# Mutating a minibinder against a Phaeobacter CZB domain

The target is a CZB domain-containing protein from Phaeobacter, possibly just one domain of it. The site is a mostly helical surface where exposed hydrophobic side chains sit beside lysines and arginines.

Target sequence: MSVAAIQDEISEAIKAHSTWKLHLRTGTISGRLETPSRDICCDDKCKFGQWLHSPSTEAGMAGDANYVRAKKLHSEFHQFAGAIAQKIERGDLDAAKHDLDLGKPFDEKTKELTKHMMVWRKSLQ

Starting 69-residue minibinder: SLKEKLFEIFKNYKDPKERVKALYDYLEEETDLDFDEIIDTLYQFFMEVVSEEMKEEYLEELKKEVKNQ

Computed backbone of the complex, before any changes:
């Protein structure tokens, strides 16, 4: 896979995961989610997760520290997102909204993930 | 302040789609905020200034704008 193709994948992932935060926030207002929490919690069902866990990516990047860290942060992101999605599905909208506040663990994890992805993308130049 | 500038831009338009685009473009062009920070800034701004009845519409327009980036 070319450097440009990897950079594009990372760029799309940054957008997608910030958009997930917005999907959950909208869900706390509407009380509904288009994706069930059982799928949101899984780090291998989104496009970036499918790319991260693909055999070719794993074979090509197994020793890359940026890749290893991105996988870990991405998994943690989906664990937090899934827990919030479960609260929305149960109708615990105020609790879900509080979990989504700036400075809460999910916000900090999202920023940690997206900032790491920006560092990773830049390192490939 | 950033909040005062965002409100000035917000007041220049009436349509939520136009407001979201103008605010997003301003933050992207005139600040050092990254993609996630722009979204968080606009989310917080809308939660503070938009009526409860309109919040979902503004967040849906923000999702559309983000998708176009």
């Amino acid at each position: 896979m070319s450097v440009a193709a990897i950079q594009d994948e990372i760029s799309e992932a940054i957008k997608a995961h910030s958009t997930w935060k917005l999907h959950l926030r909208t869900g706390t207002i509407s009380g509904r989610l288009e994706t069930p929490s059982r799928d949101i919690c899984c780090d291998d069902k989104c496009k970036f997760g499918q790319w991260l866990h693909s055999p070719s990516t794993e074979a090509g990047m197994a020793g890359d520290a940026n890749y290893v860290r991105a996988k870990k942060l991405h998994s943690e992101f989906h664990q937090f997102a899934g827990a919030i999605a479960q609260k929305i599905e149960r109708g615990d909208l105020d609790a879900a909204k509080h979990d989504l506040d700036l400075g809460k663990p999910f916000d900090e994890k999202t920023k940690e993930l997206t900032k790491h992805m920006m560092v990773w993308r830049k390192s490939l130049q | 302040s950033l909040k005062e500038k965002l409100f000035e831009i917000f007041k220049n338009y009436k349509d939520p789609k136009e407001r979201v685009k103008a605010l997003y473009d301003y933050l992207e062009e005139e600040t050092d905020l990254d993609f996630d920070e722009i979204i968080d800034t606009l989310y917080q701004f809308f939660m503070e200034v938009v009526s409860e009845e309109m919040k979902e519409e503004y967040l849906e327009e923000l999702k559309k704008e983000v998708k176009n980036q």

Initially, binder helices 3 and 4 lie across target Ser18, Leu22 and Ile29, while acidic binder residues pair with target Lys21, Arg25, Lys111 and Lys115. Every structure here is modelled, and every verdict on binding is computed rather than measured. Each mutant is built on the incumbent, the best design so far, and its mutations carry forward only if it takes over.

## Helices 3 and 4 along the site

The first mutant has phenylalanine in place of Tyr43 (helix 3), which rests on target Arg25, and alanine in place of Leu59 (helix 4), which only grazes the target. Predicted effect on the binder's hold: tighter, making this the incumbent. Phe43 covers target Leu22, Arg25 and Ile29, and Ala59 meets target Thr26, although the salt bridges to target Lys115 go. Shedding a hydroxyl and some bulk may let the helices settle closer.

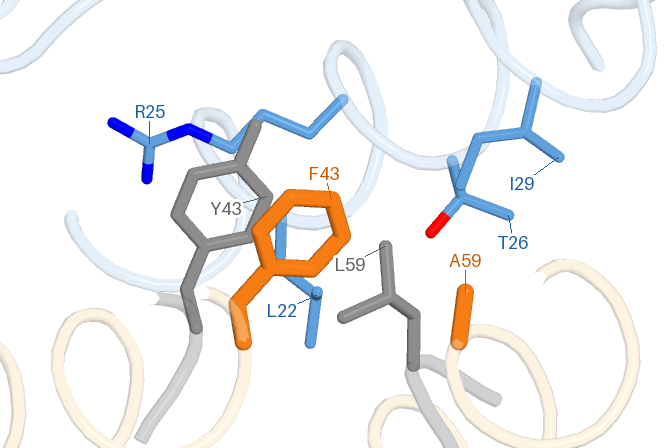
Phe43 and Ala59 replace tyrosine and leucine (old gray, new orange) near target Leu22, Arg25, Thr26 and Ile29 (blue). In every panel, a dashed line is a polar contact in that particular model; the text goes by what most predictions agree on, which may be fewer bonds.

Next comes histidine in place of Asp36, which pairs with target Lys21, glutamine in place of Ala59, on target Thr26, and alanine in place of terminal Gln69. Here's the deal: predicted binding is far worse. No reliable pose emerges, so crowding at position 59 is only a guess.

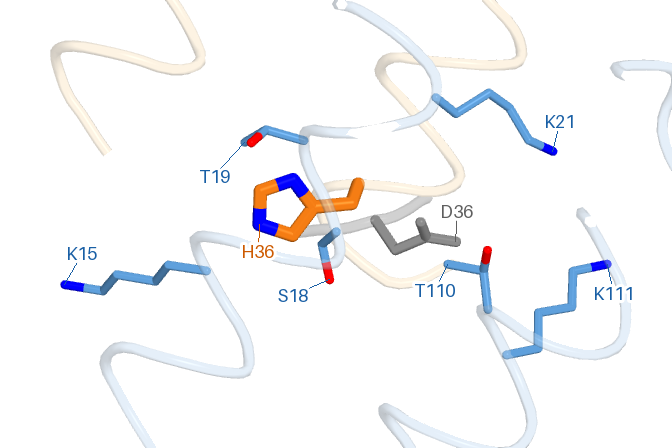
Histidine replaces Asp36 near target Ser18, Lys21, Thr110 and Lys111.

Aspartate goes in place of Gln44, which brushes target Leu102, with arginine for Phe7 and valine for Ile9, both off the interface. The modelled association seems to improve, and all three carry forward. Asp44 forms a salt bridge with target Arg25, the likeliest explanation, though it is not tested alone.

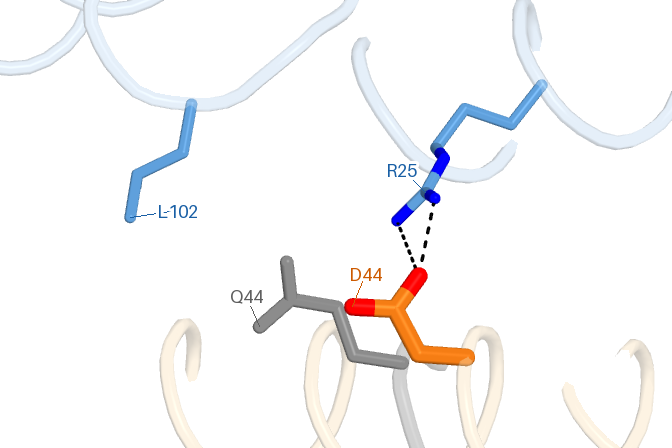
Aspartate replaces Gln44 near target Arg25 and Leu102.

Now glutamate replaces Asp40, partner of target Lys21 and Arg25; alanine replaces Glu56, partner of target Arg32; and tryptophan replaces Lys63, which touches target Leu22, Thr26 and Glu34. Predicted hold: far looser. Trp63 spreads over target Thr19, Leu22 and His23, but Glu40 keeps only the lysine bridge and Ala56 cannot pair with arginine. Those losses may outweigh the new contacts.

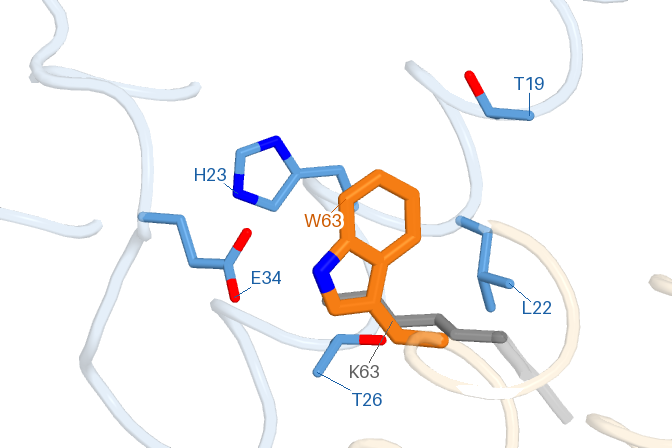
Tryptophan replaces Lys63 near target Thr19, Leu22, His23 and Glu34.

## The surface from target Lys15 to Ile29

This mutant has asparagine in place of Phe35, which lies on target Lys15, Ser18 and Thr19, plus tryptophan for Phe43 and methionine for Lys63, both neighbours of target Leu22. The upshot: it is predicted to bind worse. Trp43 keeps the same partners, but Asn35 makes no lasting contact and binder Asp44 loses its bridge. A small amide probably cannot cover what the ring does.

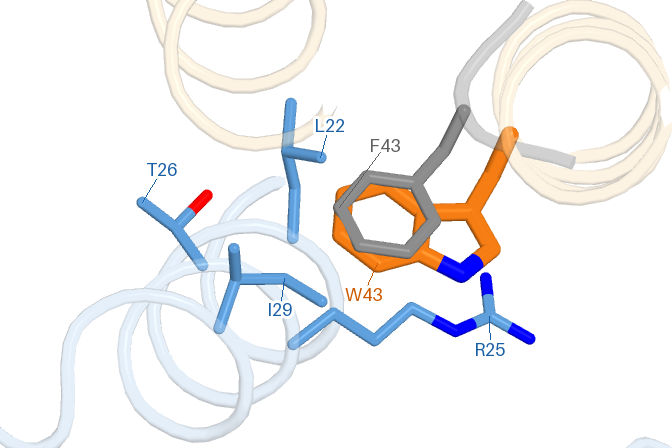
Tryptophan replaces Phe43 near target Leu22, Arg25 and Ile29.

At the same two aromatic contacts, glutamate replaces Phe35 and tryptophan replaces Phe43, while tyrosine replaces Val66, which sits on target Thr19 and Leu22. The computed association seems to deteriorate sharply. Glu35 pairs with target Lys15 and Tyr66 adds target Ser18, but the binder's Asp44 bridge goes again. A charge pair seems a poor trade for ring packing.

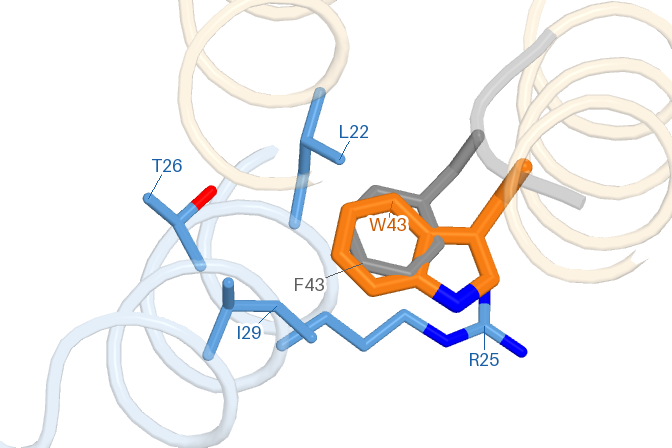
Tryptophan stands in for Phe43 beside target Leu22, Arg25, Thr26 and Ile29.

Next is glutamine in place of Met47, on target Ile29, and tyrosine in place of Glu56, which contacts target Ser30 and Arg32. Predicted hold: about the same, so the incumbent stays. Gln47 only skims target Ile29, while Tyr56 lies across target Thr26, Ile29 and Ser30, perhaps offsetting the lost packing and salt bridge.

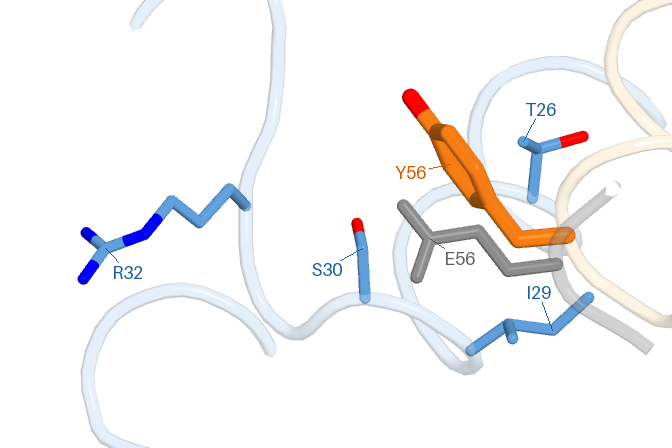
Tyrosine replaces Glu56 near target Thr26, Ile29, Ser30 and Arg32.

Glutamate again replaces Asp40, between target Lys21 and Arg25, now with tryptophan for Phe43 and isoleucine for Val66, both on target Leu22. Here's the deal with this one: it is expected to bind far worse. Trp43 and Ile66 keep their partners, but Glu40 loses target Lys21 and Asp44 loses target Arg25. In neither Glu40 mutant does the longer acid bridge both bases, suggesting that length matters.

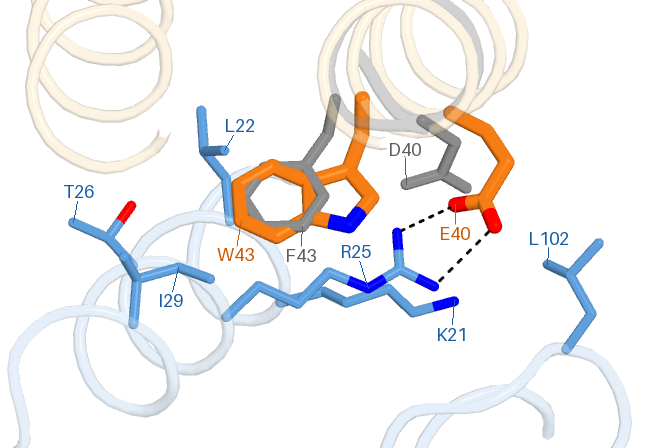
Tryptophan and glutamate replace Phe43 and Asp40 near target Lys21, Leu22 and Arg25.

Three binder residues touching target Leu22 change together: valine in place of Ile39, leucine in place of Phe43 and tyrosine in place of Val66. The predicted association deteriorates badly. Disturbed hydrophobic packing is plausible, but there is no trustworthy pose to check.

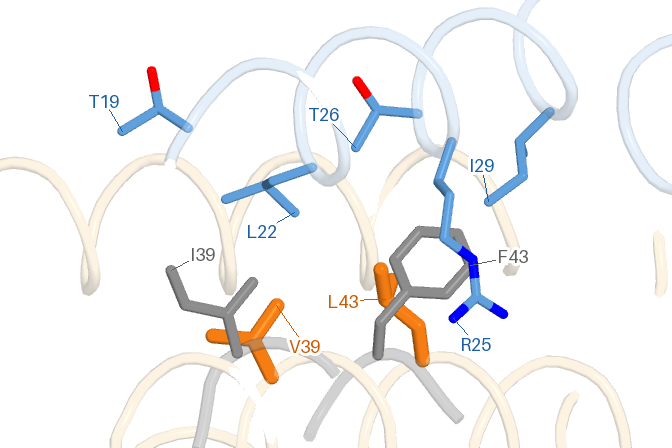
Leucine and valine replace Phe43 and Ile39 near target Leu22, Arg25 and Ile29.

Leucine goes in place of Lys63, which contacts target Leu22, Thr26 and Glu34, with threonine for Asp34 and proline for Ser51 in binder loops clear of the target. Modelled hold: neither tighter nor looser, so nothing carries forward. Leu63 lies against target Leu22 and His23, while binder Lys67 takes over the bridge to target Glu34, possibly compensating.

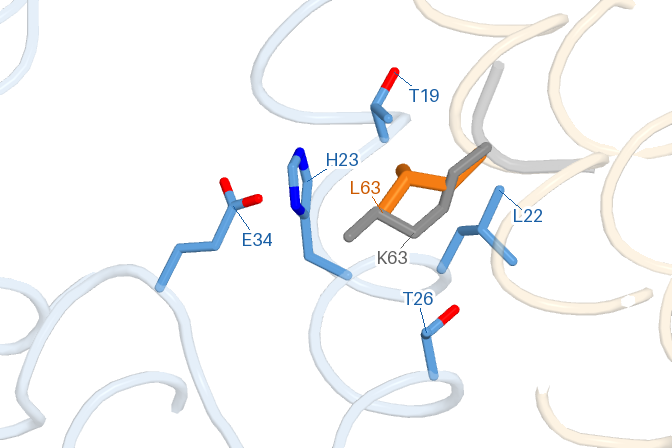
Leucine replaces Lys63 near target Leu22, His23 and Glu34.

Now take valine in place of Phe43, over target Leu22, Arg25 and Ile29, and serine in place of Lys67, which grazes target Lys15. The verdict: predicted binding is far worse. The binder cannot be placed with confidence; valine may be too short to span that patch.

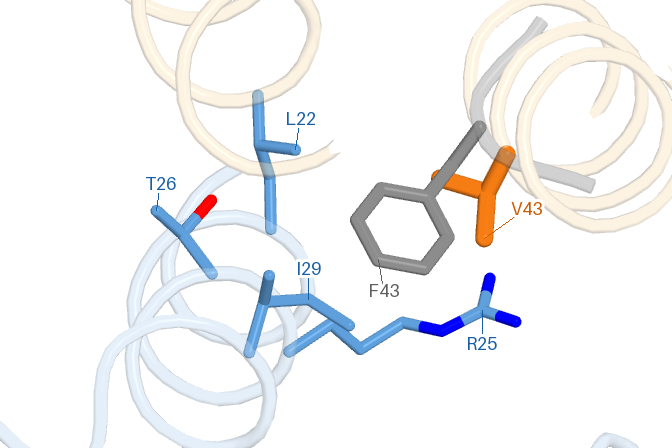
Valine replaces Phe43, overlaid on the incumbent's pose near target Leu22, Arg25 and Ile29.

## The start of helix 3 and the face of helix 4

Alanine replaces Phe35 and glutamine replaces Val66, both touching target Thr19, and another glutamine replaces peripheral Lys67. The modelled association seems to deteriorate severely. No dependable pose results, perhaps because two hydrophobic contacts go at once.

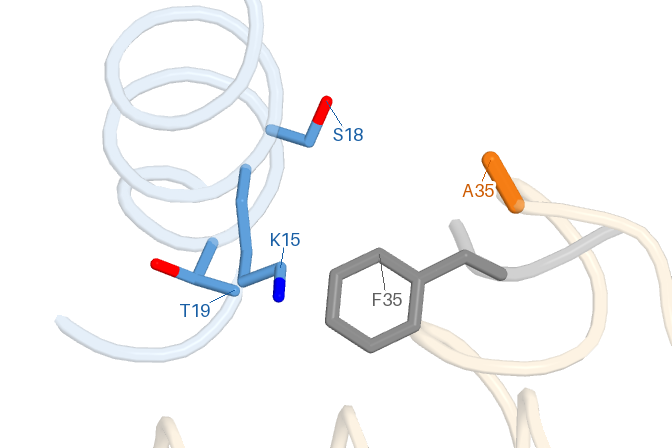
Alanine replaces Phe35 near target Lys15, Ser18 and Thr19.

The next mutations are aspartate in place of Glu60, near the like-charged target Glu34, and threonine in place of Leu62, on target Leu22. Predicted hold: far looser. The pose is too uncertain to explain this, though threonine would offer less hydrophobic cover.

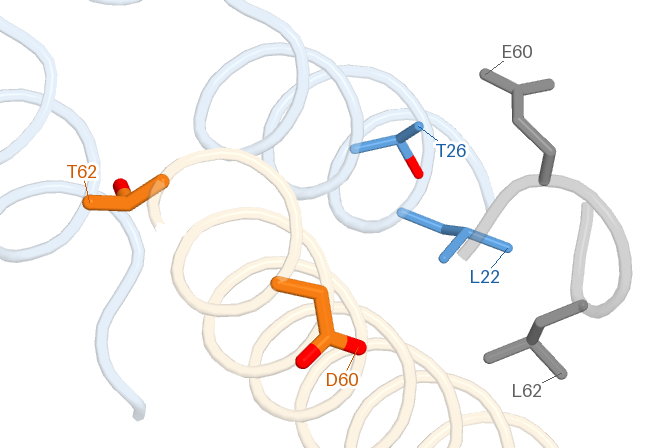
Aspartate and threonine replace Glu60 and Leu62, overlaid on the incumbent's pose near target Leu22 and Thr26.

Glutamine goes in place of Phe35, on target Lys15, Ser18 and Thr19, and leucine returns in place of Ala59, on target Thr26. So here's the deal: computed binding is far worse. Gln35 hardly reaches the target, Phe43 leaves target Leu22, and the binder's Asp44 bridge breaks. Leu59 still touches target Thr26 but may prop the surfaces apart.

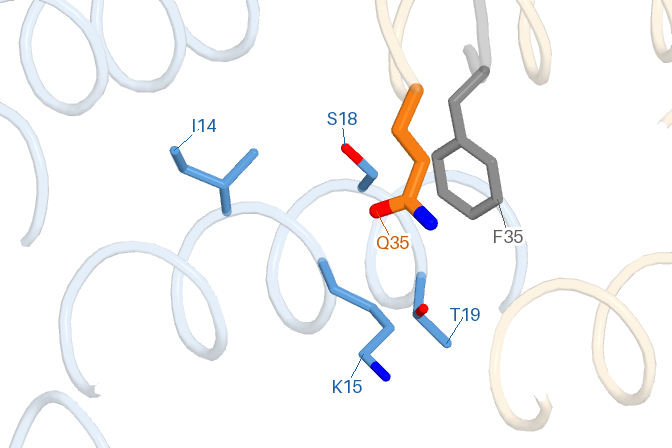
Glutamine replaces Phe35 near target Ile14, Lys15, Ser18 and Thr19.

Isoleucine replaces Phe35 on that same patch, with tyrosine for Phe43 and threonine for Asp44, both contacts of target Arg25. The predicted association deteriorates greatly. Ile35 keeps only target Lys15, Tyr43 misses target Ile29, and Thr44 makes no stable contact. Lost packing and lost charge pairing probably add up.

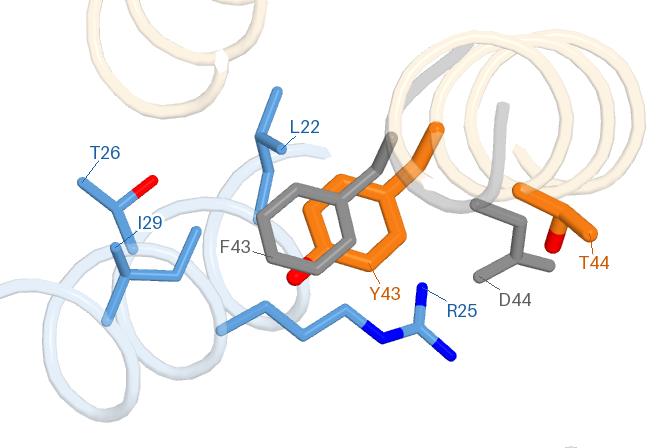
Tyrosine and threonine replace Phe43 and Asp44 near target Leu22, Arg25 and Ile29.

On helix 4, isoleucine replaces Lys55, which grazes target Ile29; serine replaces Glu56, partner of target Arg32; and asparagine replaces Val66, on target Thr19 and Leu22. Expected hold: far looser. Asn66 hydrogen-bonds to target Ser18 but leaves target Leu22, Ser56 forms no salt bridge, and binder Phe35 loses packing. The new bond apparently cannot repay those losses.

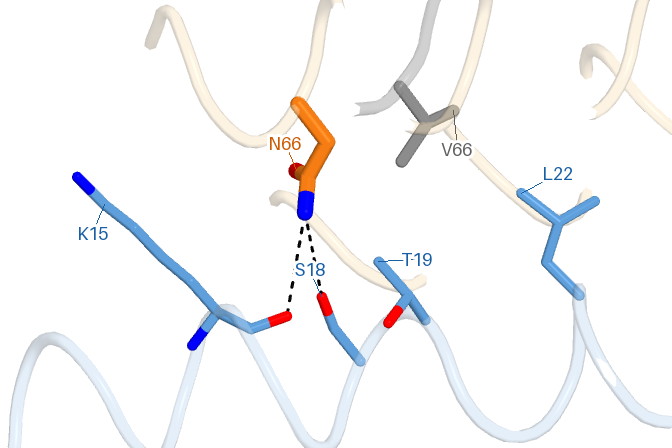
Asparagine replaces Val66 near target Ser18, Thr19 and Leu22.

Proline goes in place of Phe35, on target Lys15, Ser18 and Thr19, with lysine for binder Glu18 and tyrosine for Met54, neither touching the target. The upshot: predicted binding is worse. None of the new residues makes steady contact, and binder Gln69 loses a backbone hydrogen bond to target Lys15. The missing ring is the likeliest cause.

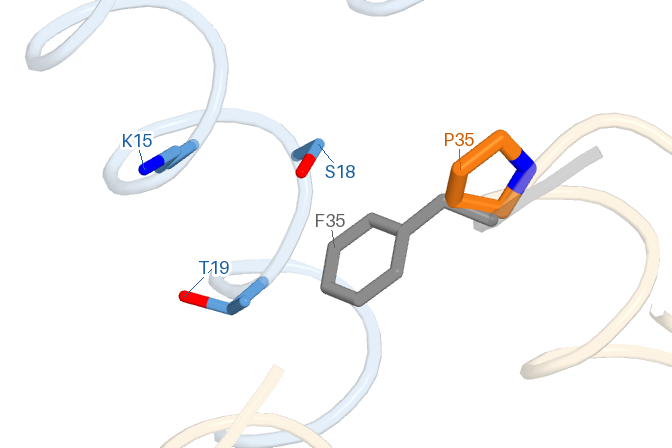
Proline replaces Phe35 near target Lys15, Ser18 and Thr19.

Tyrosine goes in place of Asp36, currently without a steady partner; leucine in place of Lys63, on target Leu22, Thr26 and Glu34; and glutamate in place of Lys67, which brushes target Lys15. The modelled association seems to improve, giving a new incumbent. Tyr36 nestles against target Ser18, Lys21, Thr110 and Lys111, hydrogen-bonding to target Lys21 and Asp107. Leu63 covers target Leu22 and His23, and Glu67 hydrogen-bonds to that histidine. Since the earlier Leu63 mutant only ties, Tyr36 and perhaps Glu67 are the likelier contributors.

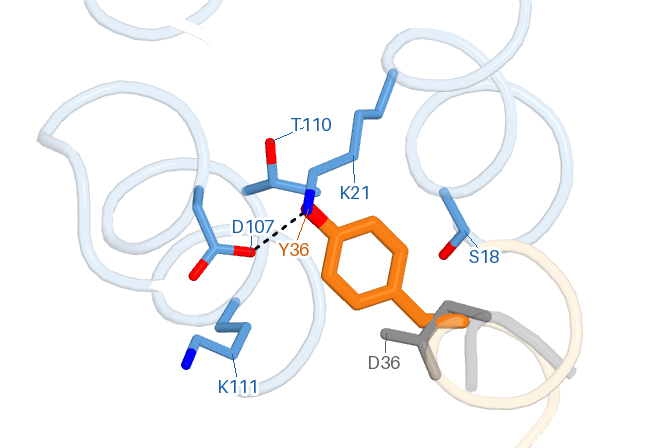
Tyrosine replaces Asp36 near target Ser18, Lys21, Asp107, Thr110 and Lys111.

## The whole interface

That last mutant is the best overall, with a confidently modelled interface and far better predicted binding than the start. It carries Arg7, Val9, Tyr36, Phe43, Asp44, Ala59, Leu63 and Glu67.

Final sequence: SLKEKLREVFKNYKDPKERVKALYDYLEEETDLDFYEIIDTLFDFFMEVVSEEMKEEYAEELLKEVENQ

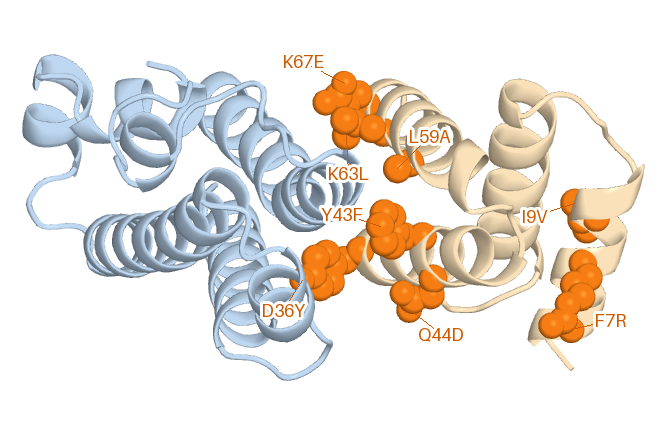
The final complex shows the target in pale blue, the binder in pale orange and the mutated side chains as orange spheres.

Because the mutations come in groups, individual roles remain inferences. The predictions favor hydrophobic cover for target Leu22 from binder Ile39, Phe43, Leu62, Leu63 and Val66, with a small Ala59 against target Thr26. They favor aromatic rings at the start of helix 3: Phe35 for packing, and Tyr36 for both packing and hydrogen bonds. They also favor acids facing the target's bases, with binder Asp40 and Asp44 at target Lys21 and Arg25, and binder Glu56 at target Arg32, although tyrosine seems tolerated at 56.

The predictions argue against replacing either phenylalanine, lengthening Asp40, enlarging Ala59, or putting polar side chains at binder positions 62 and 66.